The chemical problem on this face of FlbT, a flagellar protein from Hyphomicrobiales, is that its hydrophobic patches are scattered among charged side chains and exposed backbone. A binder has to cover the greasy parts while offering partners to any polar groups it takes out of water.

Here is the target: MPLKLELKAGERVLLGDLVIVNQGGRTRLCIEGDAPVLRERDMMAPEAANSLPKRLYLAMQSMYLSRDASRFLPEIARLTREIVDAEPGFRPFVEAIERQLHSGQLYRAMREVQRLILHDVDTSLAKAS

The starting design is a 63-residue minibinder: PEEPDWDDLTDDELAELEDAQNRELGREIRAILVGHPGRPLYEVIARLEASGALERLARRRRR

In silico complex, binder last:
Amino acid sequence: MPLKLELKAGERVLLGDLVIVNQGGRTRLCIEGDAPVLRERDMMAPEAANSLPKRLYLAMQSMYLSRDASRFLPEIARLTREIVDAEPGFRPFVEAIERQLHSGQLYRAMREVQRLILHDVDTSLAKAS
Amino acid sequence: PEEPDWDDLTDDELAELEDAQNRELGREIRAILVGHPGRPLYEVIARLEASGALERLARRRRR
């Protein structure tokens, strides 16, 4: 099934090992094939991964982009353990992530990690206030 | 935040399309984790690494 994708002017998307930049007006693309597609808003730069949840997202992003589960699942597993060890209150988020991975739903698992990242940021901001 | 002007697909519809495009990878993940439902990933992966099963699956993927 082809992936439908809308890009605003200037928006970027990663397609395989290429970055596509929409230099025109808003447009709709239909992508056929099995190359990974990742919107700029969903990309985690390695230098931005400065928390355990962000490092988990980066590892899952790497698995998604490389199409290689056996290479990255060990790092992902270690990070999920480290997250719960450091913050036991994150266990429900990690369990949701693990459920999606057991079902083979990688993009849904990545969305669950995004929810954990937002929760972690909100918790950190509340403490700093 | 989501783009307010683009309502053609919900986040769930996008996730479904992207999971469908990743069907082969999803099958690989399920195959690695098969037989261990509900177990923490750390436990599953540690067992697979100790047995060499993860390395065998990686080699099969490339051949």

All structures and effects here are computed predictions, with no experimental confirmation. The binder has an N-terminal loop, a long first helix that lies across the target, and two shorter helices. Each mutant is built on the running best and compared with it, beginning with the starting design.

With D8E and L41Y, the modelled interface deteriorates sharply, and the binder cannot be placed reliably. Binder D8 has no consistent partner, whereas L41 in helix 2 rests against target A77 and E98 and hydrogen-bonds to E98 through its backbone. Tyrosine may be too bulky there, though the two replacements are not separated.

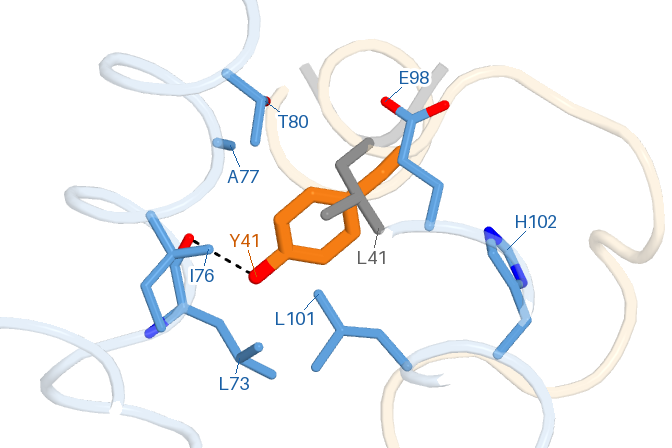
L41Y is shown near target A77, E98 and L101, with the old side chain gray, the new one orange and target residues blue. Dashes in these pictures mark polar contacts in a single prediction; the text counts only contacts that most of the models share.

N22W with I32F, both in helix 1, has a negative predicted effect. The original N22 touches target Y64 and hydrogen-bonds to R67, while I32 covers target A69, S70 and L73. Large rings could crowd either spot, but the mutant gives no dependable structure to inspect.

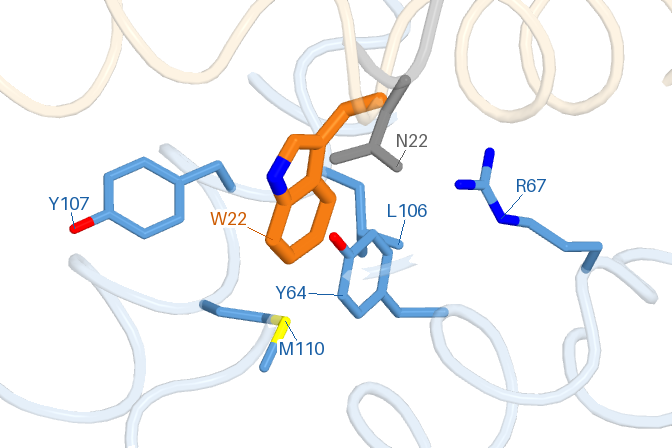
N22W is shown among target Y64, R67, L106 and Y107.

Combining L9Y, A15V, E18I and Q21I leaves the modelled interaction essentially unchanged. Loop residue Y9 reaches target K4, and V15 extends from target Y107 to R108 and R111. Both isoleucines touch target L3, but the hydrogen bonds from binder E18 to target Y107 and from binder Q21 to the target G33 backbone disappear. Extra nonpolar contact may simply offset lost polar contact, and the starting design stays.

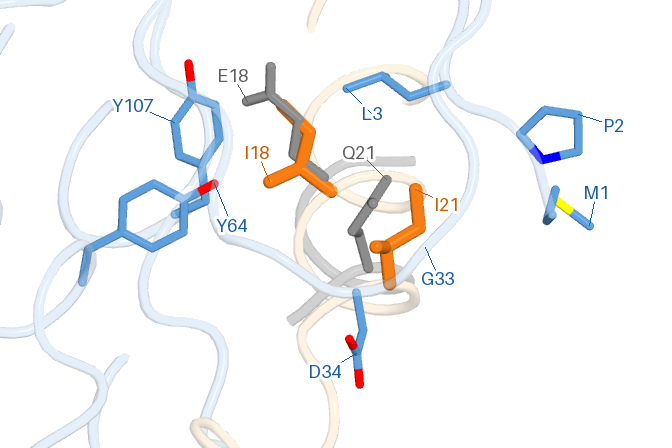
Q21I and E18I appear with target L3, G33, Y64 and Y107.

L33I plus Y42K makes the modelled interaction much weaker, with no trustworthy placement. L33, late in helix 1, lies against target L101 and H102. Y42 in helix 2 contacts target R78 and R81 and hydrogen-bonds to the latter. A lysine beside two arginines plausibly causes repulsion, although the loss of the ring or the branching of isoleucine could also matter.

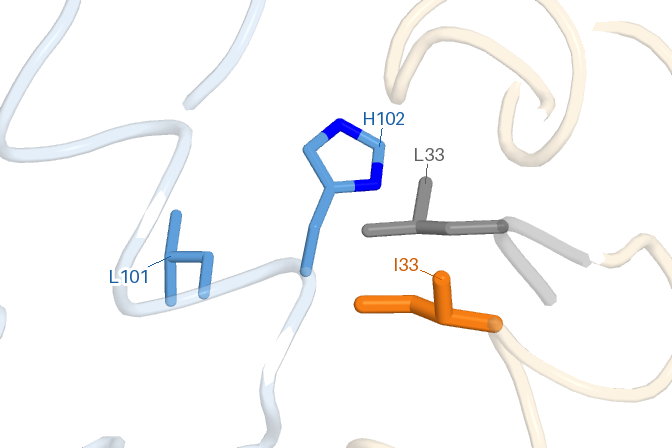
L33I is shown beside target L101 and H102.

For E3Q and D19P, the predicted effect is roughly neutral. Binder D19 normally forms a salt bridge with target R108 and a hydrogen bond to the Y107 backbone. Proline can do neither, and the binder shifts, putting P19 against target L3 and loop residue Q3 against target R28. These and other new contacts may compensate, but the mutant is not kept.

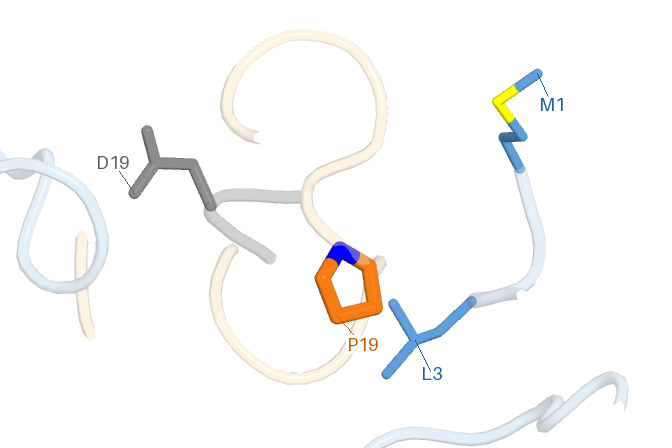
D19P is shown near target M1 and L3, with the old binder laid onto the new pose.

The modelled interface deteriorates with D8E, G26T, R30S and A58T. That is despite several gains: E8 pairs with target R41, T26 hydrogen-bonds to the target G104 backbone, and T58 in helix 3 meets target S70. However, S30 only grazes target S103 and G104, which the arginine covered, and binder E18 loses its hydrogen bond to target Y107. The losses may outweigh the additions.

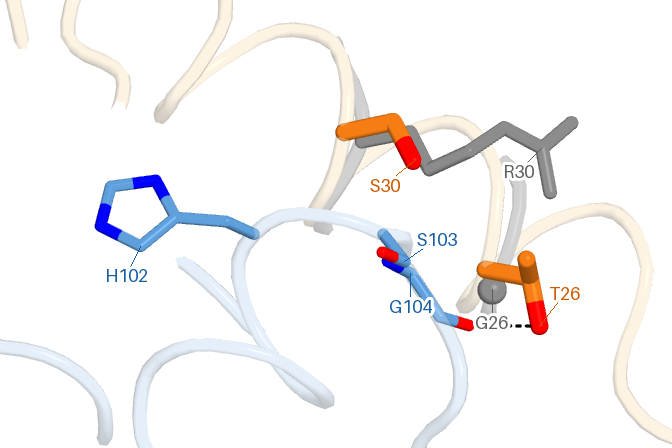
R30S and G26T appear alongside target H102, S103 and G104.

N22I together with Y42H makes no appreciable difference to the modelled interface. I22 gives up the hydrogen bond to target R67 but contacts Y64 and L106, and H42 still leans on target R81. In this pairing, neither original side chain is indispensable. The starting design remains the running best.

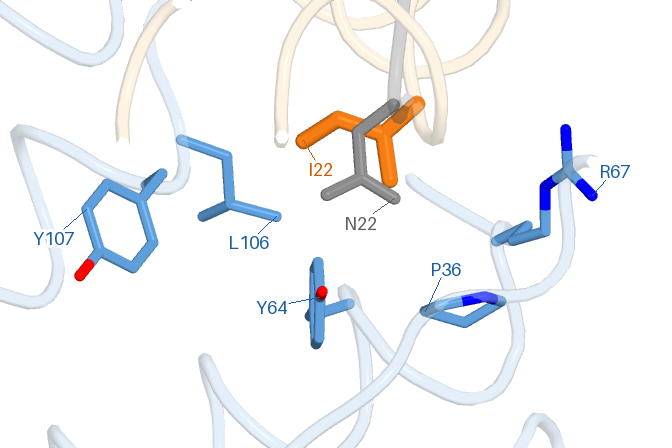
N22I is shown with target Y64, R67, L106 and Y107.

With L17V and I45F, the modelled interaction gets weaker. Shortening residue 17 in helix 1 removes its contact with target M1. F45 in helix 2 touches the same target L73, P74 and A77 as the isoleucine, but hydrogen bonds from binder E28 and Y42 are lost. Perhaps the larger ring nudges the helices out of position.

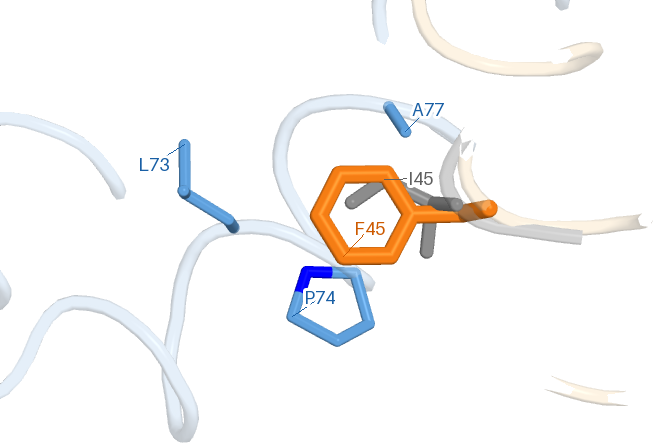
I45F is shown against target L73, P74 and A77.

The predicted effect of L14Y with Y42E is negative, and the binder's position becomes uncertain. L14 in helix 1 only brushes target K4 and R39. Glutamate at 42 looks complementary to target R78 and R81, but it removes a flat ring that arginines can rest on. Either replacement could be responsible.

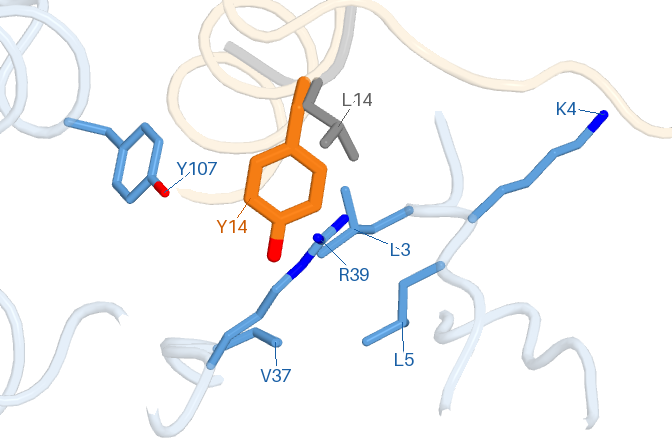
L14Y appears among target K4, V37, R39 and Y107.

The modelled interface holds about level with E2P, D8N, Q21Y and I32L. Neither loop position has a consistent partner before or after, and L32 covers the same target residues as I32. Y21 spreads over target P2, L3, I31, G33 and V37 and hydrogen-bonds to the A35 backbone. Meanwhile, binder L17 leaves target M1 and binder E18 loses its bond to target Y107, which may cancel the gain. Nothing is carried forward.

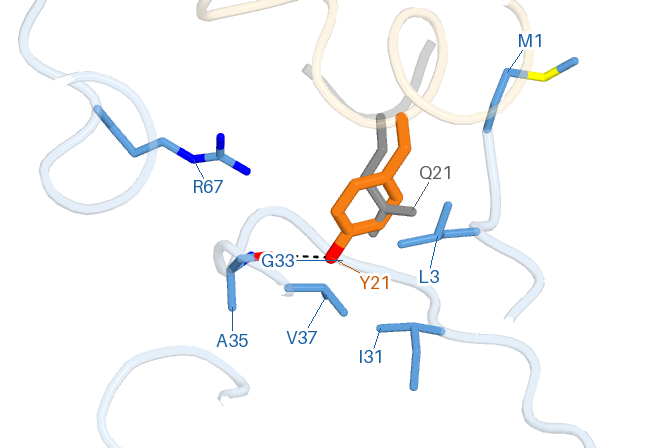
Q21Y is shown with target L3, I31, G33, A35 and V37.

Pairing W6L with Y42E makes the modelled interaction far weaker. W6 in the N-terminal loop originally lies on target E6 and R26, and the mutant has no reliable arrangement to compare. Y42E again removes the ring next to target R81, which casts suspicion on it without isolating it.

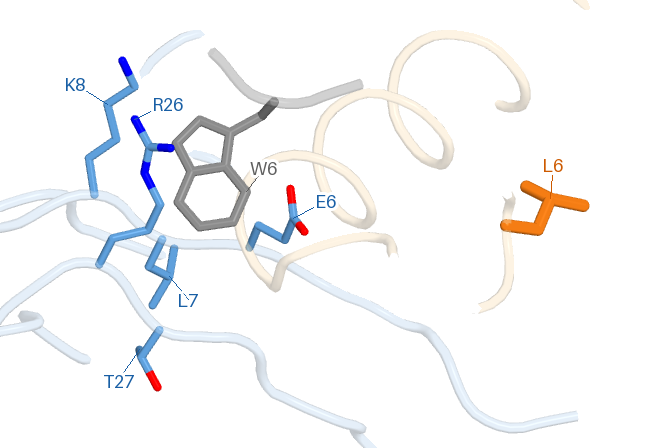
W6L appears near target E6 and R26, with the mutant laid onto the earlier design's pose.

P40S with Y42E has a strongly negative predicted effect, and no credible complex emerges. P40, in the loop before helix 2, has only a glancing contact with target E98, though its rigidity may help position that helix. Glutamate at 42 has now fared poorly with different companions, suggesting that opposite charge is no substitute for a ring beside these arginines.

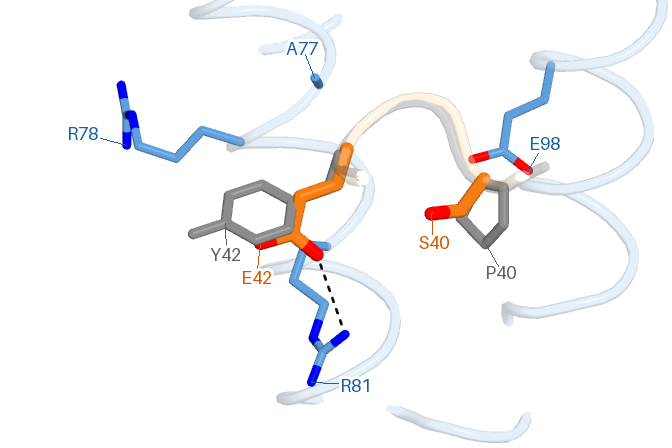
Y42E and P40S are shown with target A77, R78, R81 and E98.

With W6L and G26N, the modelled interface improves. L6 moves onto target L5, and binder residues 4 and 6 both form backbone hydrogen bonds with the backbone of target K4, much as a strand joins the edge of a sheet. In helix 1, where glycine hardly reached target G104, N26 rests on it and hydrogen-bonds to the L106 backbone. These gains seem to outweigh the contacts lost at binder E18 and D19. Both replacements enter the running best, and the result points toward Y42E as the trouble in the earlier W6L mutant.

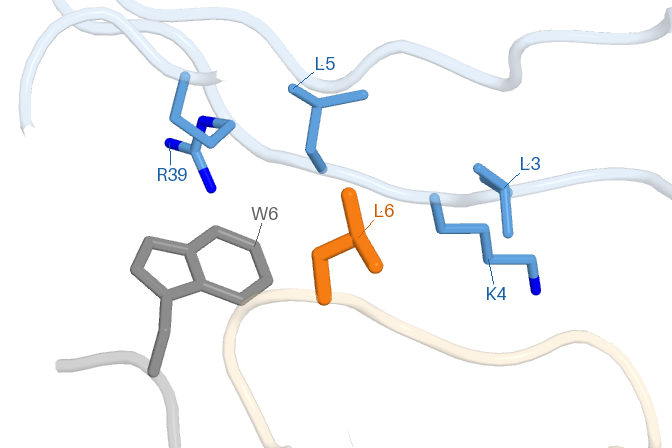
W6L is shown beside target L3, K4, L5 and R39, with the old binder laid onto the new pose.

Adding D12P, E28W, I29K and Y42Q causes the modelled interface to deteriorate severely, leaving the placement in doubt. In the running best, D12 forms a salt bridge with target R108, E28 sits by target D68 and A69, and I29 covers a patch including target M63, L101 and L106. E28W could relieve repulsion from D68, but the other replacements remove a salt-bridging charge, put lysine on a greasy surface and take the ring from 42. Any of those could hurt.

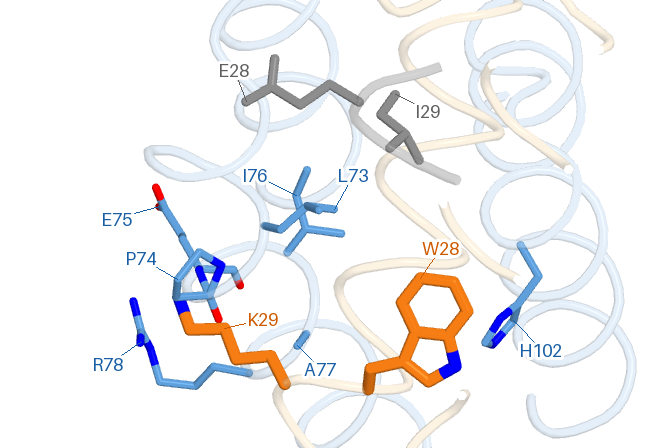
I29K and E28W appear with target L73, P74, A77 and H102, with the mutant laid onto the earlier design's pose.

Q21R with R61H makes the modelled interaction stronger. R21 keeps the glutamine's contact with target L3 and adds hydrogen bonds to the target M1 and A35 backbones, while its own backbone bonds to target R67. Arginine plausibly suits this spot because it has a nonpolar stem and a tip that donates hydrogen bonds to exposed carbonyls. In helix 3, H61 still touches target D68 but gives up the salt bridge that R61 made there. The pair is carried forward.

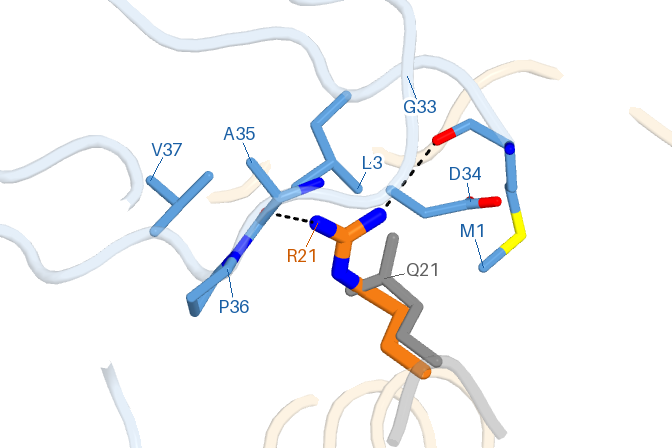
Q21R is shown among target M1, L3, G33 and A35.

For P4V, E18Q, L33F and R39M, the predicted effect is positive. Valine has the backbone NH that proline lacks, and V4 now pairs with the backbone of target P2 as well as K4. Q18 retains the glutamate's hydrogen bond to target Y64 and adds one to the V37 backbone, probably because an amide can donate as well as accept. F33 covers target L101 and H102 as leucine did, and loop residue M39 keeps its backbone bond to H102. All four join the running best, with their individual shares unknown.

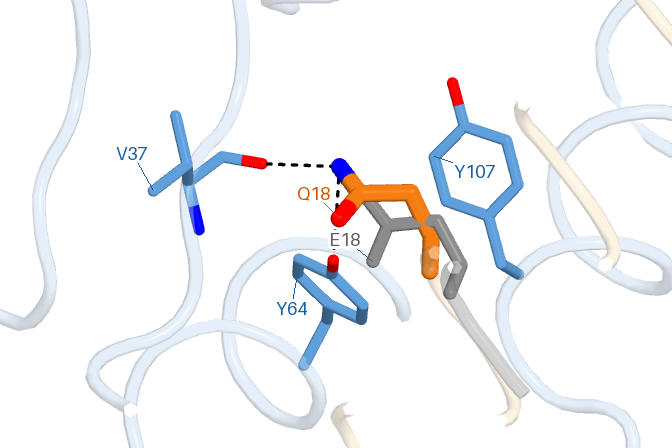
E18Q is shown with target V37, Y64 and Y107.

The modelled interaction gets much weaker with I29R and P37G. I29 spans target L101 and L106, whereas arginine keeps only L106. Residue 37 merely skims target H102 in either form, but the nearby backbone bond from binder M39 to H102 is lost. A charge on this hydrophobic patch is a likely cost, consistent with the I29K mutant, and glycine may also loosen the loop.

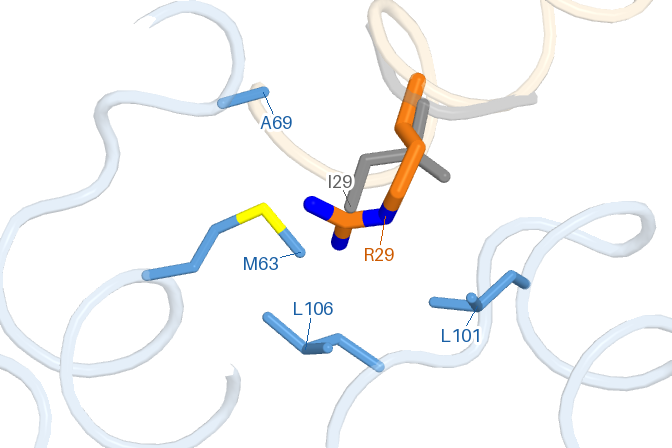
I29R appears among target M63, A69, L101 and L106.

Q18M, R21Y, F33L and H61R together have a large negative predicted effect, and the binder has no dependable placement. Methionine cannot reproduce the hydrogen bonds from Q18 to target V37 and Y64, and tyrosine is unlikely to match those from R21 to the target G33 and A35 backbones. The other two replacements restore starting residues, facing target L101 and H102 at 33 and D68 at 61. Tyrosine at 21 was tolerated in an earlier background, so it cannot simply be given the blame.

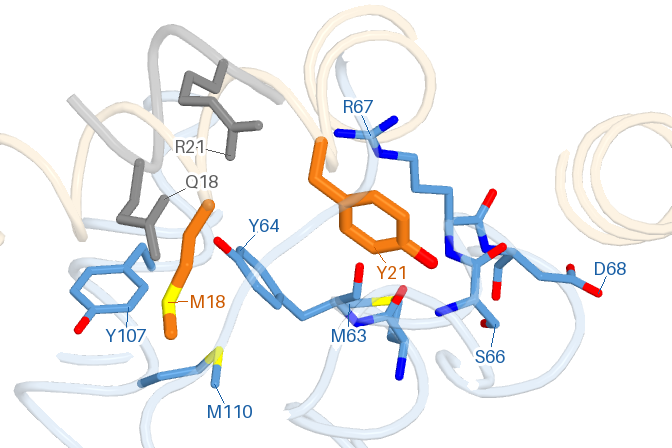
R21Y and Q18M are shown near target Y64, R67 and Y107, with the mutant laid onto the earlier design's pose.

The best design overall carries P4V, W6L, E18Q, Q21R, G26N, L33F, R39M and R61H. Its modelled interaction is far stronger than that of the starting design, and its interface is predicted with confidence.

Its sequence is: PEEVDLDDLTDDELAELQDARNRELNREIRAIFVGHPGMPLYEVIARLEASGALERLARRHRR

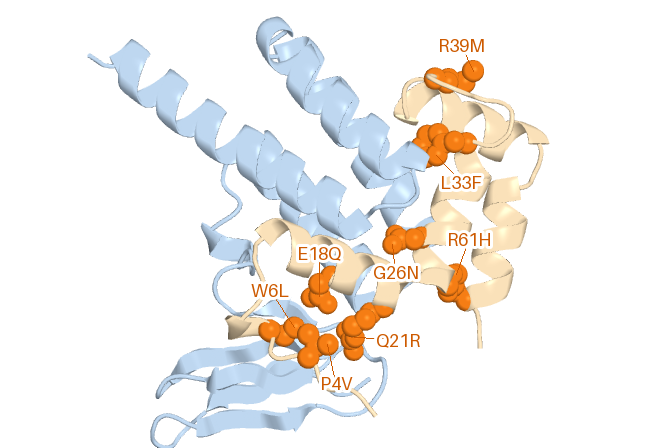
The whole final complex is shown with the target pale blue, the binder pale orange and the side chains that differ from the start as orange spheres.

Taken together, the predictions favor a binder that satisfies this target's exposed backbone. That means an extended N-terminal segment running along target P2 to L5, with a backbone NH at binder position 4 and an aliphatic side chain at 6. Along helix 1, they favor hydrogen-bond donors: glutamine at 18 for target V37 and Y64, arginine at 21 for target G33 and A35, and asparagine at 26 for target G104 and L106. These arrived in combinations, so the pattern is better supported than any single residue.

The favored hydrophobic contacts come from binder I29 and F33 around target L101, and from binder L41 and I45 around target A77. Position 42 appears to need a ring against target R81, with tyrosine retained and histidine tolerated. The predictions argue against positive charge at 29, against lysine, glutamate or glutamine at 42, and more tentatively against large aromatics at 41 and 45. Extra contact alone brings little predicted benefit when it comes at the expense of existing hydrogen bonds.